The target is the regulatory protein RecX from Acinetobacter, with this sequence: MSFWQKLFMANQQQNEQKNQIACVENDCSCKSNDQLLSALLKAQDEDVIVGIKKVLMSRGYSRKELNQLQHPPIQ

The starting design is a 90-residue minibinder: DALEDIADDEERDARRKRRLTRGAAREVDTHEMSPREARQGLSFVRMLADQVRRARRAAKIPKFARQFRRIYKRLLRIIRKLEAKLAALQ

Computed backbone of the complex, before any changes:
Amino acid sequence: MSFWQKLFMANQQQNEQKNQIACVENDCSCKSNDQLLSALLKAQDEDVIVGIKKVLMSRGYSRKELNQLQHPPIQ
Amino acid sequence: DALEDIADDEERDARRKRRLTRGAAREVDTHEMSPREARQGLSFVRMLADQVRRARRAAKIPKFARQFRRIYKRLLRIIRKLEAKLAALQ
């Protein structure tokens, strides 16, 4: 694979990831906040996590709240 | 909130476009190219420049609009270098 083909593929993969996140957002749009918070804590796929966070943030959650739920402070 | 989400998206896009631009610049500056390789590079860099121009126009965060403008100017320089390489091979 040539150097330019490698760069073309890298650019295409970024576009596909963006599309996957949008699909997750659409799937989450009909779910309750409780369902989405539970899904956020269980999720392992980065695209799923980003999509859930985007929906919750559109419903009024702050980015700080969601990050703290995922990564609680060390006690 | 929605503004943080927009800023995150634009930051990610700018970082990715900048990385591709640096890679293209390094290849053009450090390697001899066949006419076929130079045409492939020109096609890619023109496509990337169009993407960056559209991102700059759509950007809602002024910081990232300025970053996209700077990336676009660098891509134009790379295009000129590739055009010069192809002209020299005639």
């Amino acid at each position: 694979m040539s150097f330019w083909q490698k760069l073309f593929m890298a650019n295409q993969q970024q576009n596909e990831q963006k599309n996957q996140i949008a699909c997750v957002e659409n799937d989450c749009s009909c779910k309750s906040n409780d369902q989405l918070l539970s899904a956020l804590l269980k999720a392992q796929d980065e695209d799923v996590i980003v999509g859930i966070k985007k929906v919750l943030m559109s419903r009024g959650y702050s980015r700080k709240e969601l990050n703290q739920l995922q990564h609680p402070p060390i006690q | 909130d929605a503004l943080e989400d927009i800023a995150d998206d634009e930051e990610r896009d700018a970082r990715r476009k900048r990385r591709l631009t640096r890679g293209a610049a390094r290849e053009v500056d450090t390697h001899e190219m066949s006419p076929r390789e130079a045409r492939q590079g020109l096609s890619f860099v023109r496509m990337l420049a169009d993407q960056v121009r559209r991102a700059r126009r759509a950007a809602k965060i002024p910081k990232f609009a300025r970053q996209f403008r700077r990336i676009y100017k660098r891509l134009l320089r790379i295009i000129r270098k590739l055009e010069a390489k192809l002209a020299a091979l005639q």

The site has two parts. One is a helix near the target's N-terminus, where hydrophobic F3, W4, L7 and F8 precede polar N11, Q14 and K18. The other runs from K54 to R63, both positively charged. The binder's first helix spans both parts, while its second helix and the connecting loop meet the N-terminal one.

All structures and binding outcomes here are computational predictions, and none has been measured. Each candidate is made from the best design so far, the incumbent, and compared with it.

Problem: What happens when the binder takes D9A and R19E in its first helix, with Q51N in its second?

Solution: The candidate underperforms badly in silico and cannot be placed reliably on the target. In the incumbent, D9 forms a salt bridge with target K54, R19 grazes target Q14, and Q51 hydrogen-bonds to target N11. Removing a charge, reversing another or shortening the amide could each contribute.

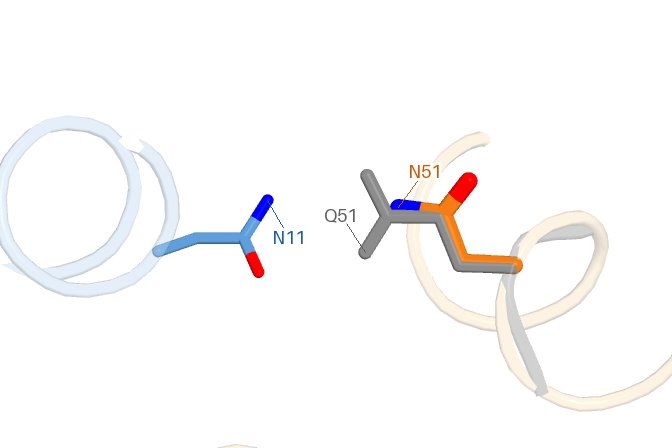
Q51N is laid onto the earlier design's pose, with the old side chain gray, the new one orange and target N11 blue. These views use one predicted model apiece and draw its polar contacts as dashes; the text counts only contacts that most of the models share.

Problem: How does D9M fare alone?

Solution: It is predicted to be harmful, and the binding pose becomes uncertain. Methionine is uncharged and cannot replace aspartate's salt bridge to target K54, which probably explains the decline.

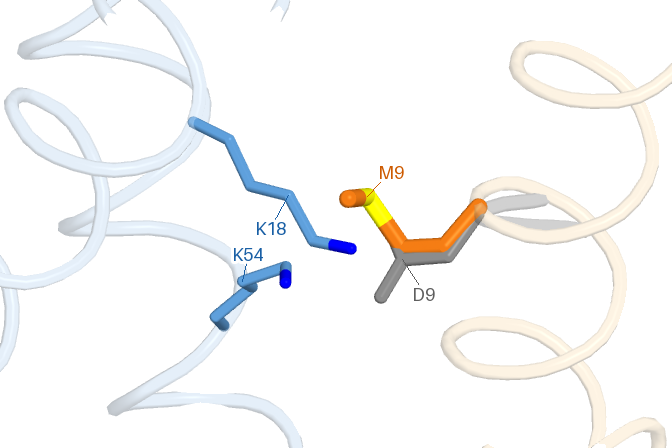
D9M is overlaid on the earlier pose beside target K18 and K54.

Problem: What does M47W do in the second helix?

Solution: The predicted harm is large. Binder M47 rests against target F8, whereas tryptophan yields no dependable pose. Its rigid double ring may be too bulky for a space that flexible methionine can fit.

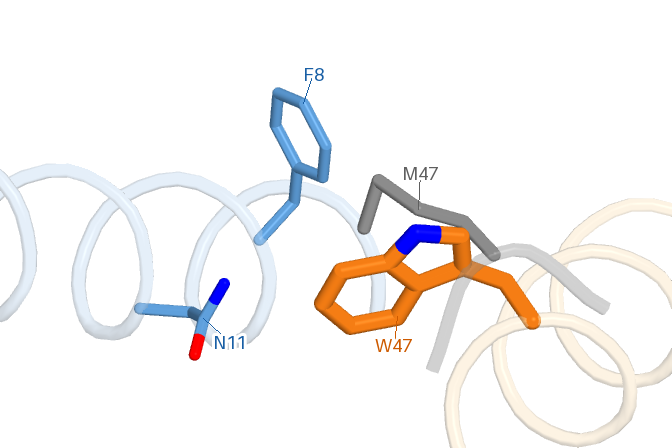
M47W is shown with target F8 and N11.

Problem: How does M33I, in the loop between the first two helices, compare?

Solution: It underperforms in silico. Binder M33 helps surround target W4, and the variant has no trustworthy placement. Both side chains are hydrophobic, so isoleucine's shorter, branched shape is the likely difficulty.

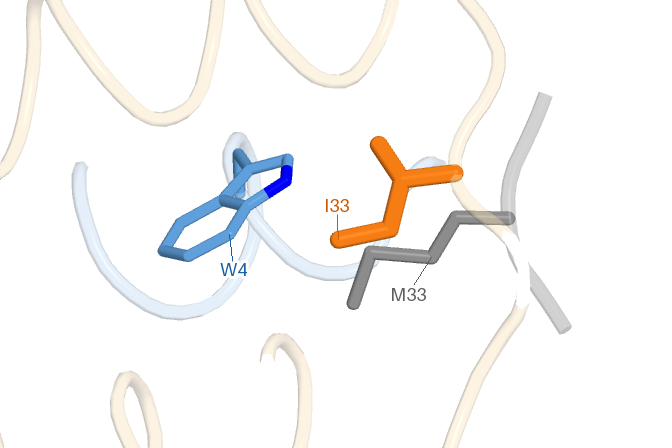
M33I appears beside target W4.

Problem: What follows from putting an aromatic ring in the first helix with D9Y?

Solution: The mutation is predicted to be harmful, leaving the pose unresolved. Tyrosine, like methionine, lacks the charge to pair with target K54, suggesting that extra surface is no substitute for an acid here.

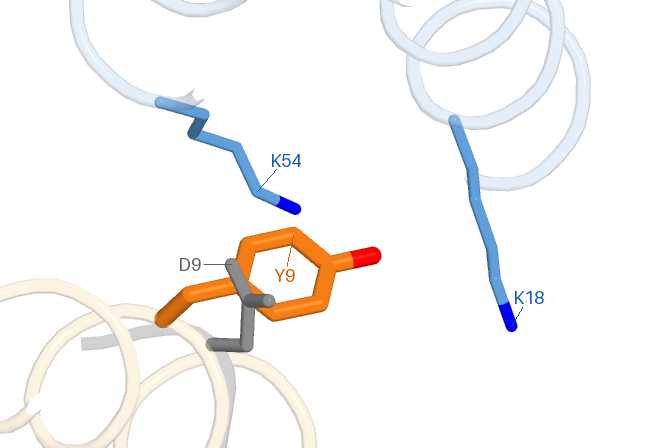
D9Y is drawn with target K18 and K54.

Problem: What is the effect of E4I, early in the first helix?

Solution: It is predicted to be harmless but brings no gain, so the incumbent stays. Glutamate lies against target R63, while isoleucine only brushes target M57 and R63. Binder D5 also loses its salt bridge to target K54, so both interactions seem dispensable in this setting.

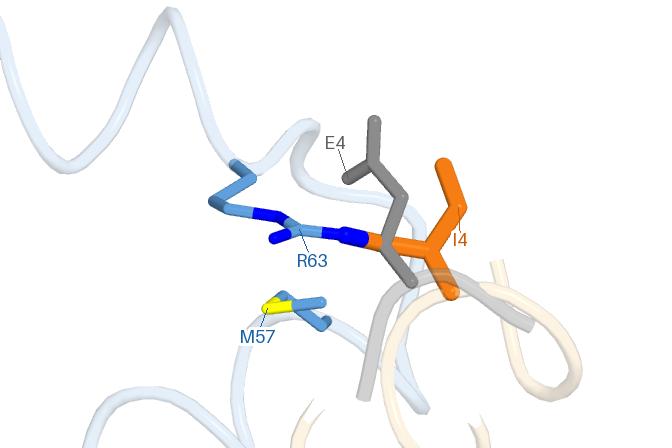
E4I is shown near target M57 and R63.

Problem: How do L20T and E27I in the first helix fare together with M47I?

Solution: The combination underperforms in silico, with no reliable pose. In the incumbent, L20 contacts target L7 and N11, E27 meets target F3 and W4, and M47 meets target F8. All the replacements branch close to the backbone, which may disturb packing or the helices, but their effects cannot be separated.

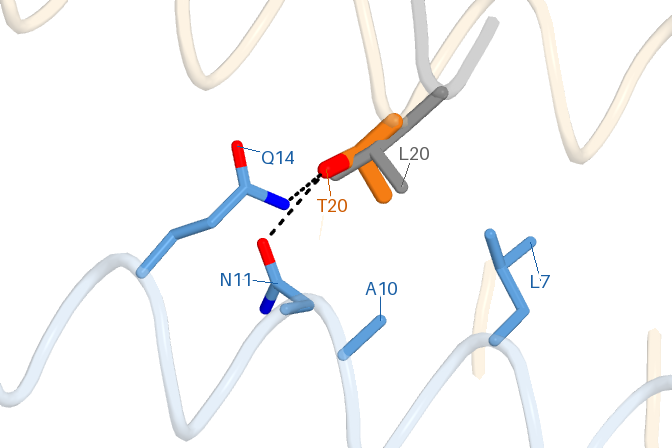
L20T appears with target L7, A10, N11 and Q14.

Problem: Does D1I, at the binder's N-terminus, change anything?

Solution: The candidate roughly ties with the incumbent in silico and is set aside. Aspartate skims target M57, Y61 and R63, and isoleucine skims M57, G60 and Y61. Such light contact probably buries little of the added hydrophobic surface.

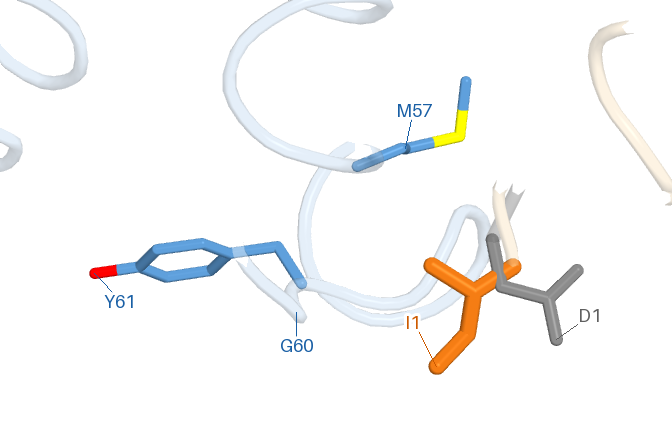
D1I is drawn beside target M57, G60 and Y61.

Problem: What comes of adding a hydroxyl to the first helix through A24S?

Solution: It is predicted to be very harmful. Binder A24 sits against target W4, and with serine no convincing pose emerges. A hydroxyl may be costly to bury against the ring, and serine also favors helices less than alanine does.

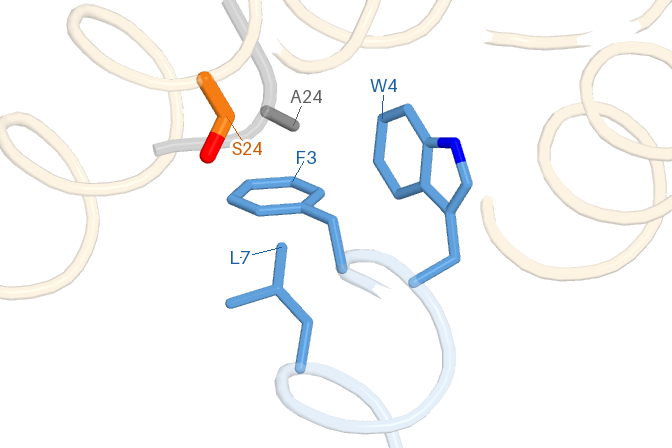
A24S is laid onto the earlier pose with target F3, W4 and L7.

Problem: How does R16A, midway along the first helix, fare?

Solution: It outperforms in silico and becomes the incumbent. Arginine contacts target Q14 and hydrogen-bonds to target Q17, while alanine keeps only the Q14 contact. Elsewhere, binder D1 gains a backbone-to-backbone hydrogen bond with target Y61, and binder E4 bonds to the backbone of target R63. The smaller residue may let the helix settle more favorably.

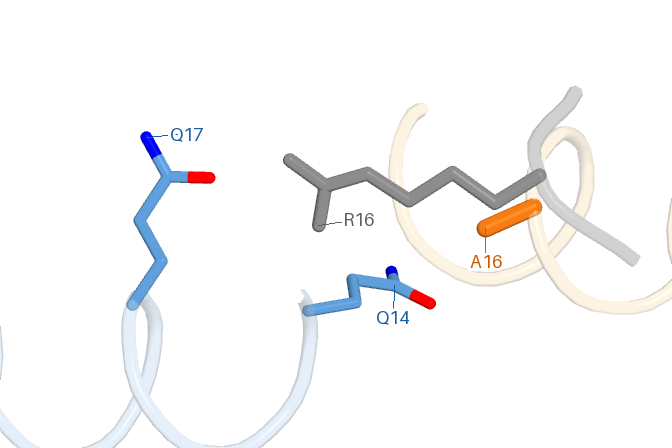
R16A is shown with target Q14 and Q17.

Problem: With R16A in place, what does G23E do in the first helix?

Solution: It is predicted to be harmless, and the incumbent stands. Glycine scarcely reaches target F3 and L7, whereas glutamate lies against L7. The position apparently has room for a side chain, though filling it brings no clear benefit.

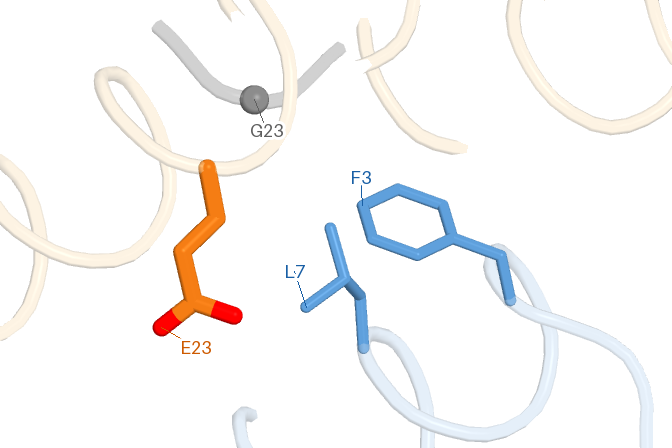
G23E appears beside target F3 and L7.

Problem: How does E27Y, late in the first helix, compare?

Solution: The two designs are about level in silico, so E27 stays. Tyrosine leans on target F3 and W4 just as glutamate does, suggesting that this contact does not depend on charge.

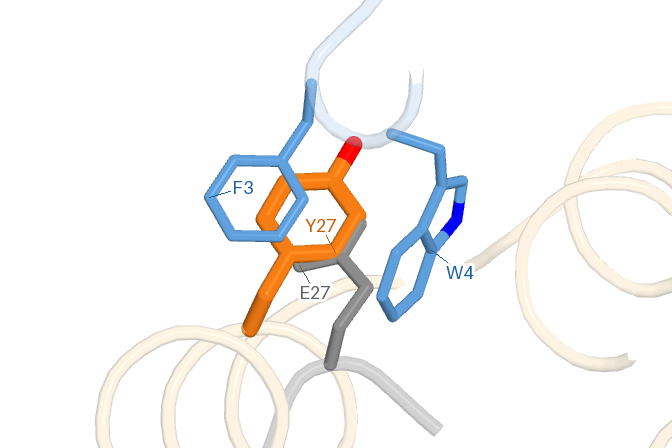
E27Y is drawn with target F3 and W4.

Problem: What happens when L20M exchanges one hydrophobic side chain for another?

Solution: The exchange is predicted to be neutral and is not kept. Either residue contacts target N11. Binder D13 and K17 gain hydrogen bonds to target Q14, but K17 also approaches the like-charged target K18, so attraction and repulsion may cancel.

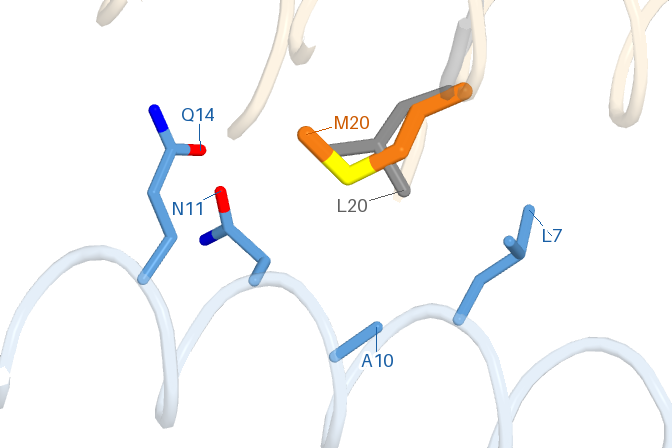
L20M is shown among target L7, A10, N11 and Q14.

Problem: What does G41A do in the second helix?

Solution: It makes little difference in silico, and glycine remains. The added methyl turns a glancing contact with target W4 into a close one. However, the hydrogen bonds from binder D1, E4 and E37 to target Y61, R63 and W4, respectively, disappear, perhaps offsetting that gain.

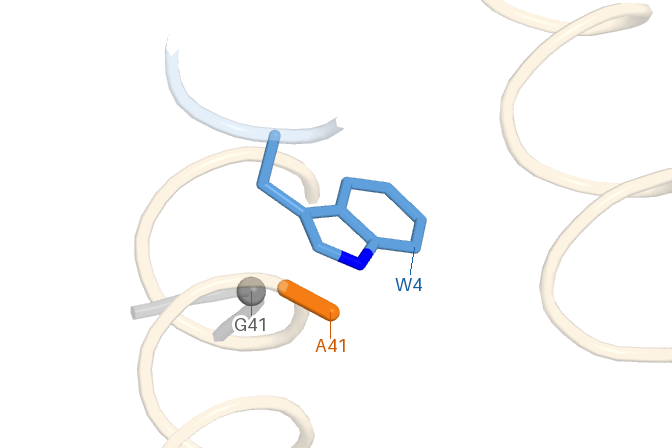
G41A appears next to target W4.

Problem: How does D1S fare at the N-terminus?

Solution: It is predicted to be very helpful, and this candidate becomes the incumbent. Serine keeps aspartate's backbone hydrogen bond with target Y61, so the contacts do not explain the gain. Loss of charge alone is a doubtful reason, since D1I is neutral in the starting design.

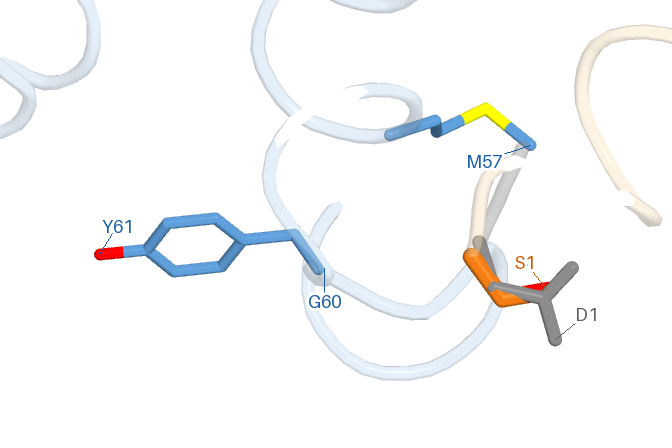
D1S is drawn with target M57, G60 and Y61.

Problem: What does A24M do to the design carrying D1S and R16A?

Solution: The candidate underperforms in silico. Methionine retains the contact with target W4 and reaches target L7, but binder E27 loses its contact with W4. The longer side chain may crowd its neighbors around the ring.

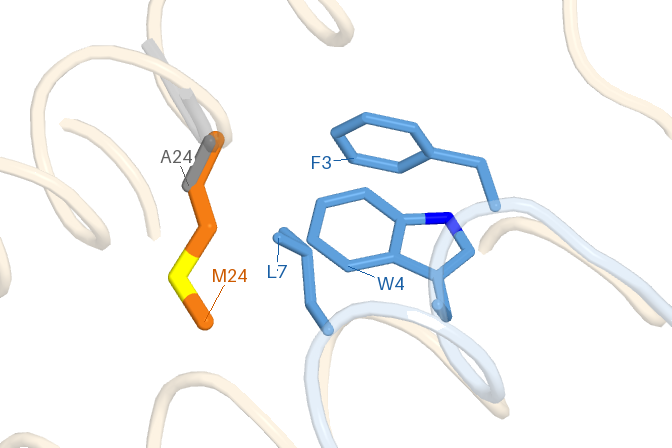
A24M is shown beside target F3, W4 and L7.

Problem: How do D5A, K17D and G23E, all in the first helix, fare together?

Solution: The set is predicted to be helpful, and all three are carried forward. Binder A5 gives up aspartate's salt bridge to target K54 but stays against target M57. Binder position 17 still only grazes target N11, and E23 rests on target L7. Binder D9 and D13 now nestle against target K54 and K18, respectively. Removing a positive charge near K18 may help, but no single mutation can take the credit, and G23E alone is neutral in an earlier incumbent.

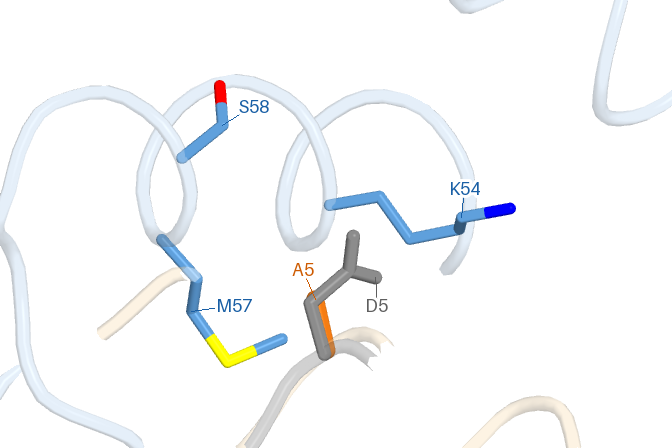
D5A appears with target K54, M57 and S58.

Problem: What results from combining A24S with Q40M in the second helix and K73R in the third?

Solution: This candidate underperforms by a wide margin in silico, and its placement is uncertain. In the incumbent, A24 and Q40 both flank target W4, while K73 makes no consistent target contact. A24S is the leading suspect, given its result alone, though the others may contribute.

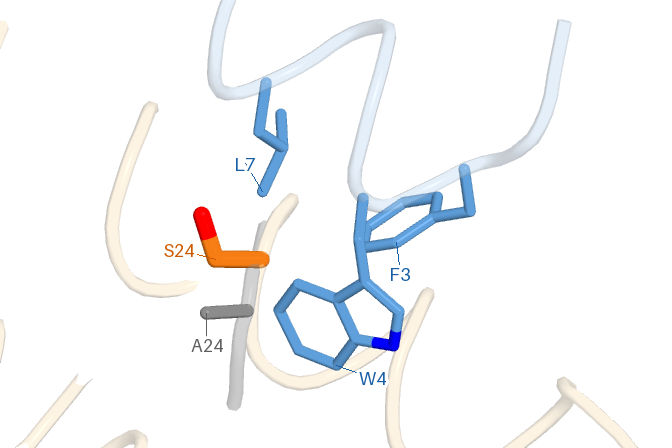
A24S is overlaid on the earlier pose near target F3, W4 and L7.

The best design overall carries D1S, D5A, R16A, K17D and G23E, and far outperforms the start in silico: SALEAIADDEERDARADRRLTREAAREVDTHEMSPREARQGLSFVRMLADQVRRARRAAKIPKFARQFRRIYKRLLRIIRKLEAKLAALQ

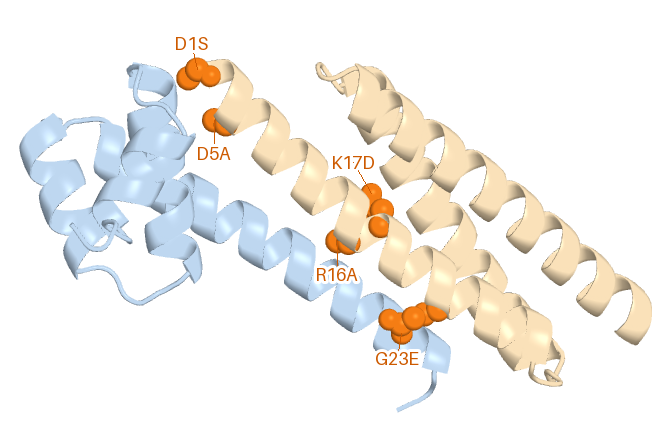
The whole final complex shows the target in pale blue and the binder in pale orange, with side chains that differ from the start as orange spheres.

The predictions favor a binder that closely encloses target W4, using A24, E27, V28, M33, Q40, F44 and V45, with a backbone hydrogen bond from E37. Small, nonpolar alanine is preferred at binder position 24, and flexible methionine at 33 and at 47, which joins F44 against target F8. Binder L20 and Q51 meet target N11, and alanine is preferred to arginine at 16, opposite target Q14. Methionine at 20 and tyrosine at 27 are tolerated.

Toward the target's positive charges, the favored design presents acids: binder E4 and D8 pair with R63, D9 with K54, and D13 with K18. Its N-terminal S1 and A2 form backbone hydrogen bonds with target Y61 and M57, and serine is the best residue tried at position 1. The predictions argue against removing the acid at binder position 9, placing serine or methionine at 24, or using isoleucine at 33 or tryptophan at 47.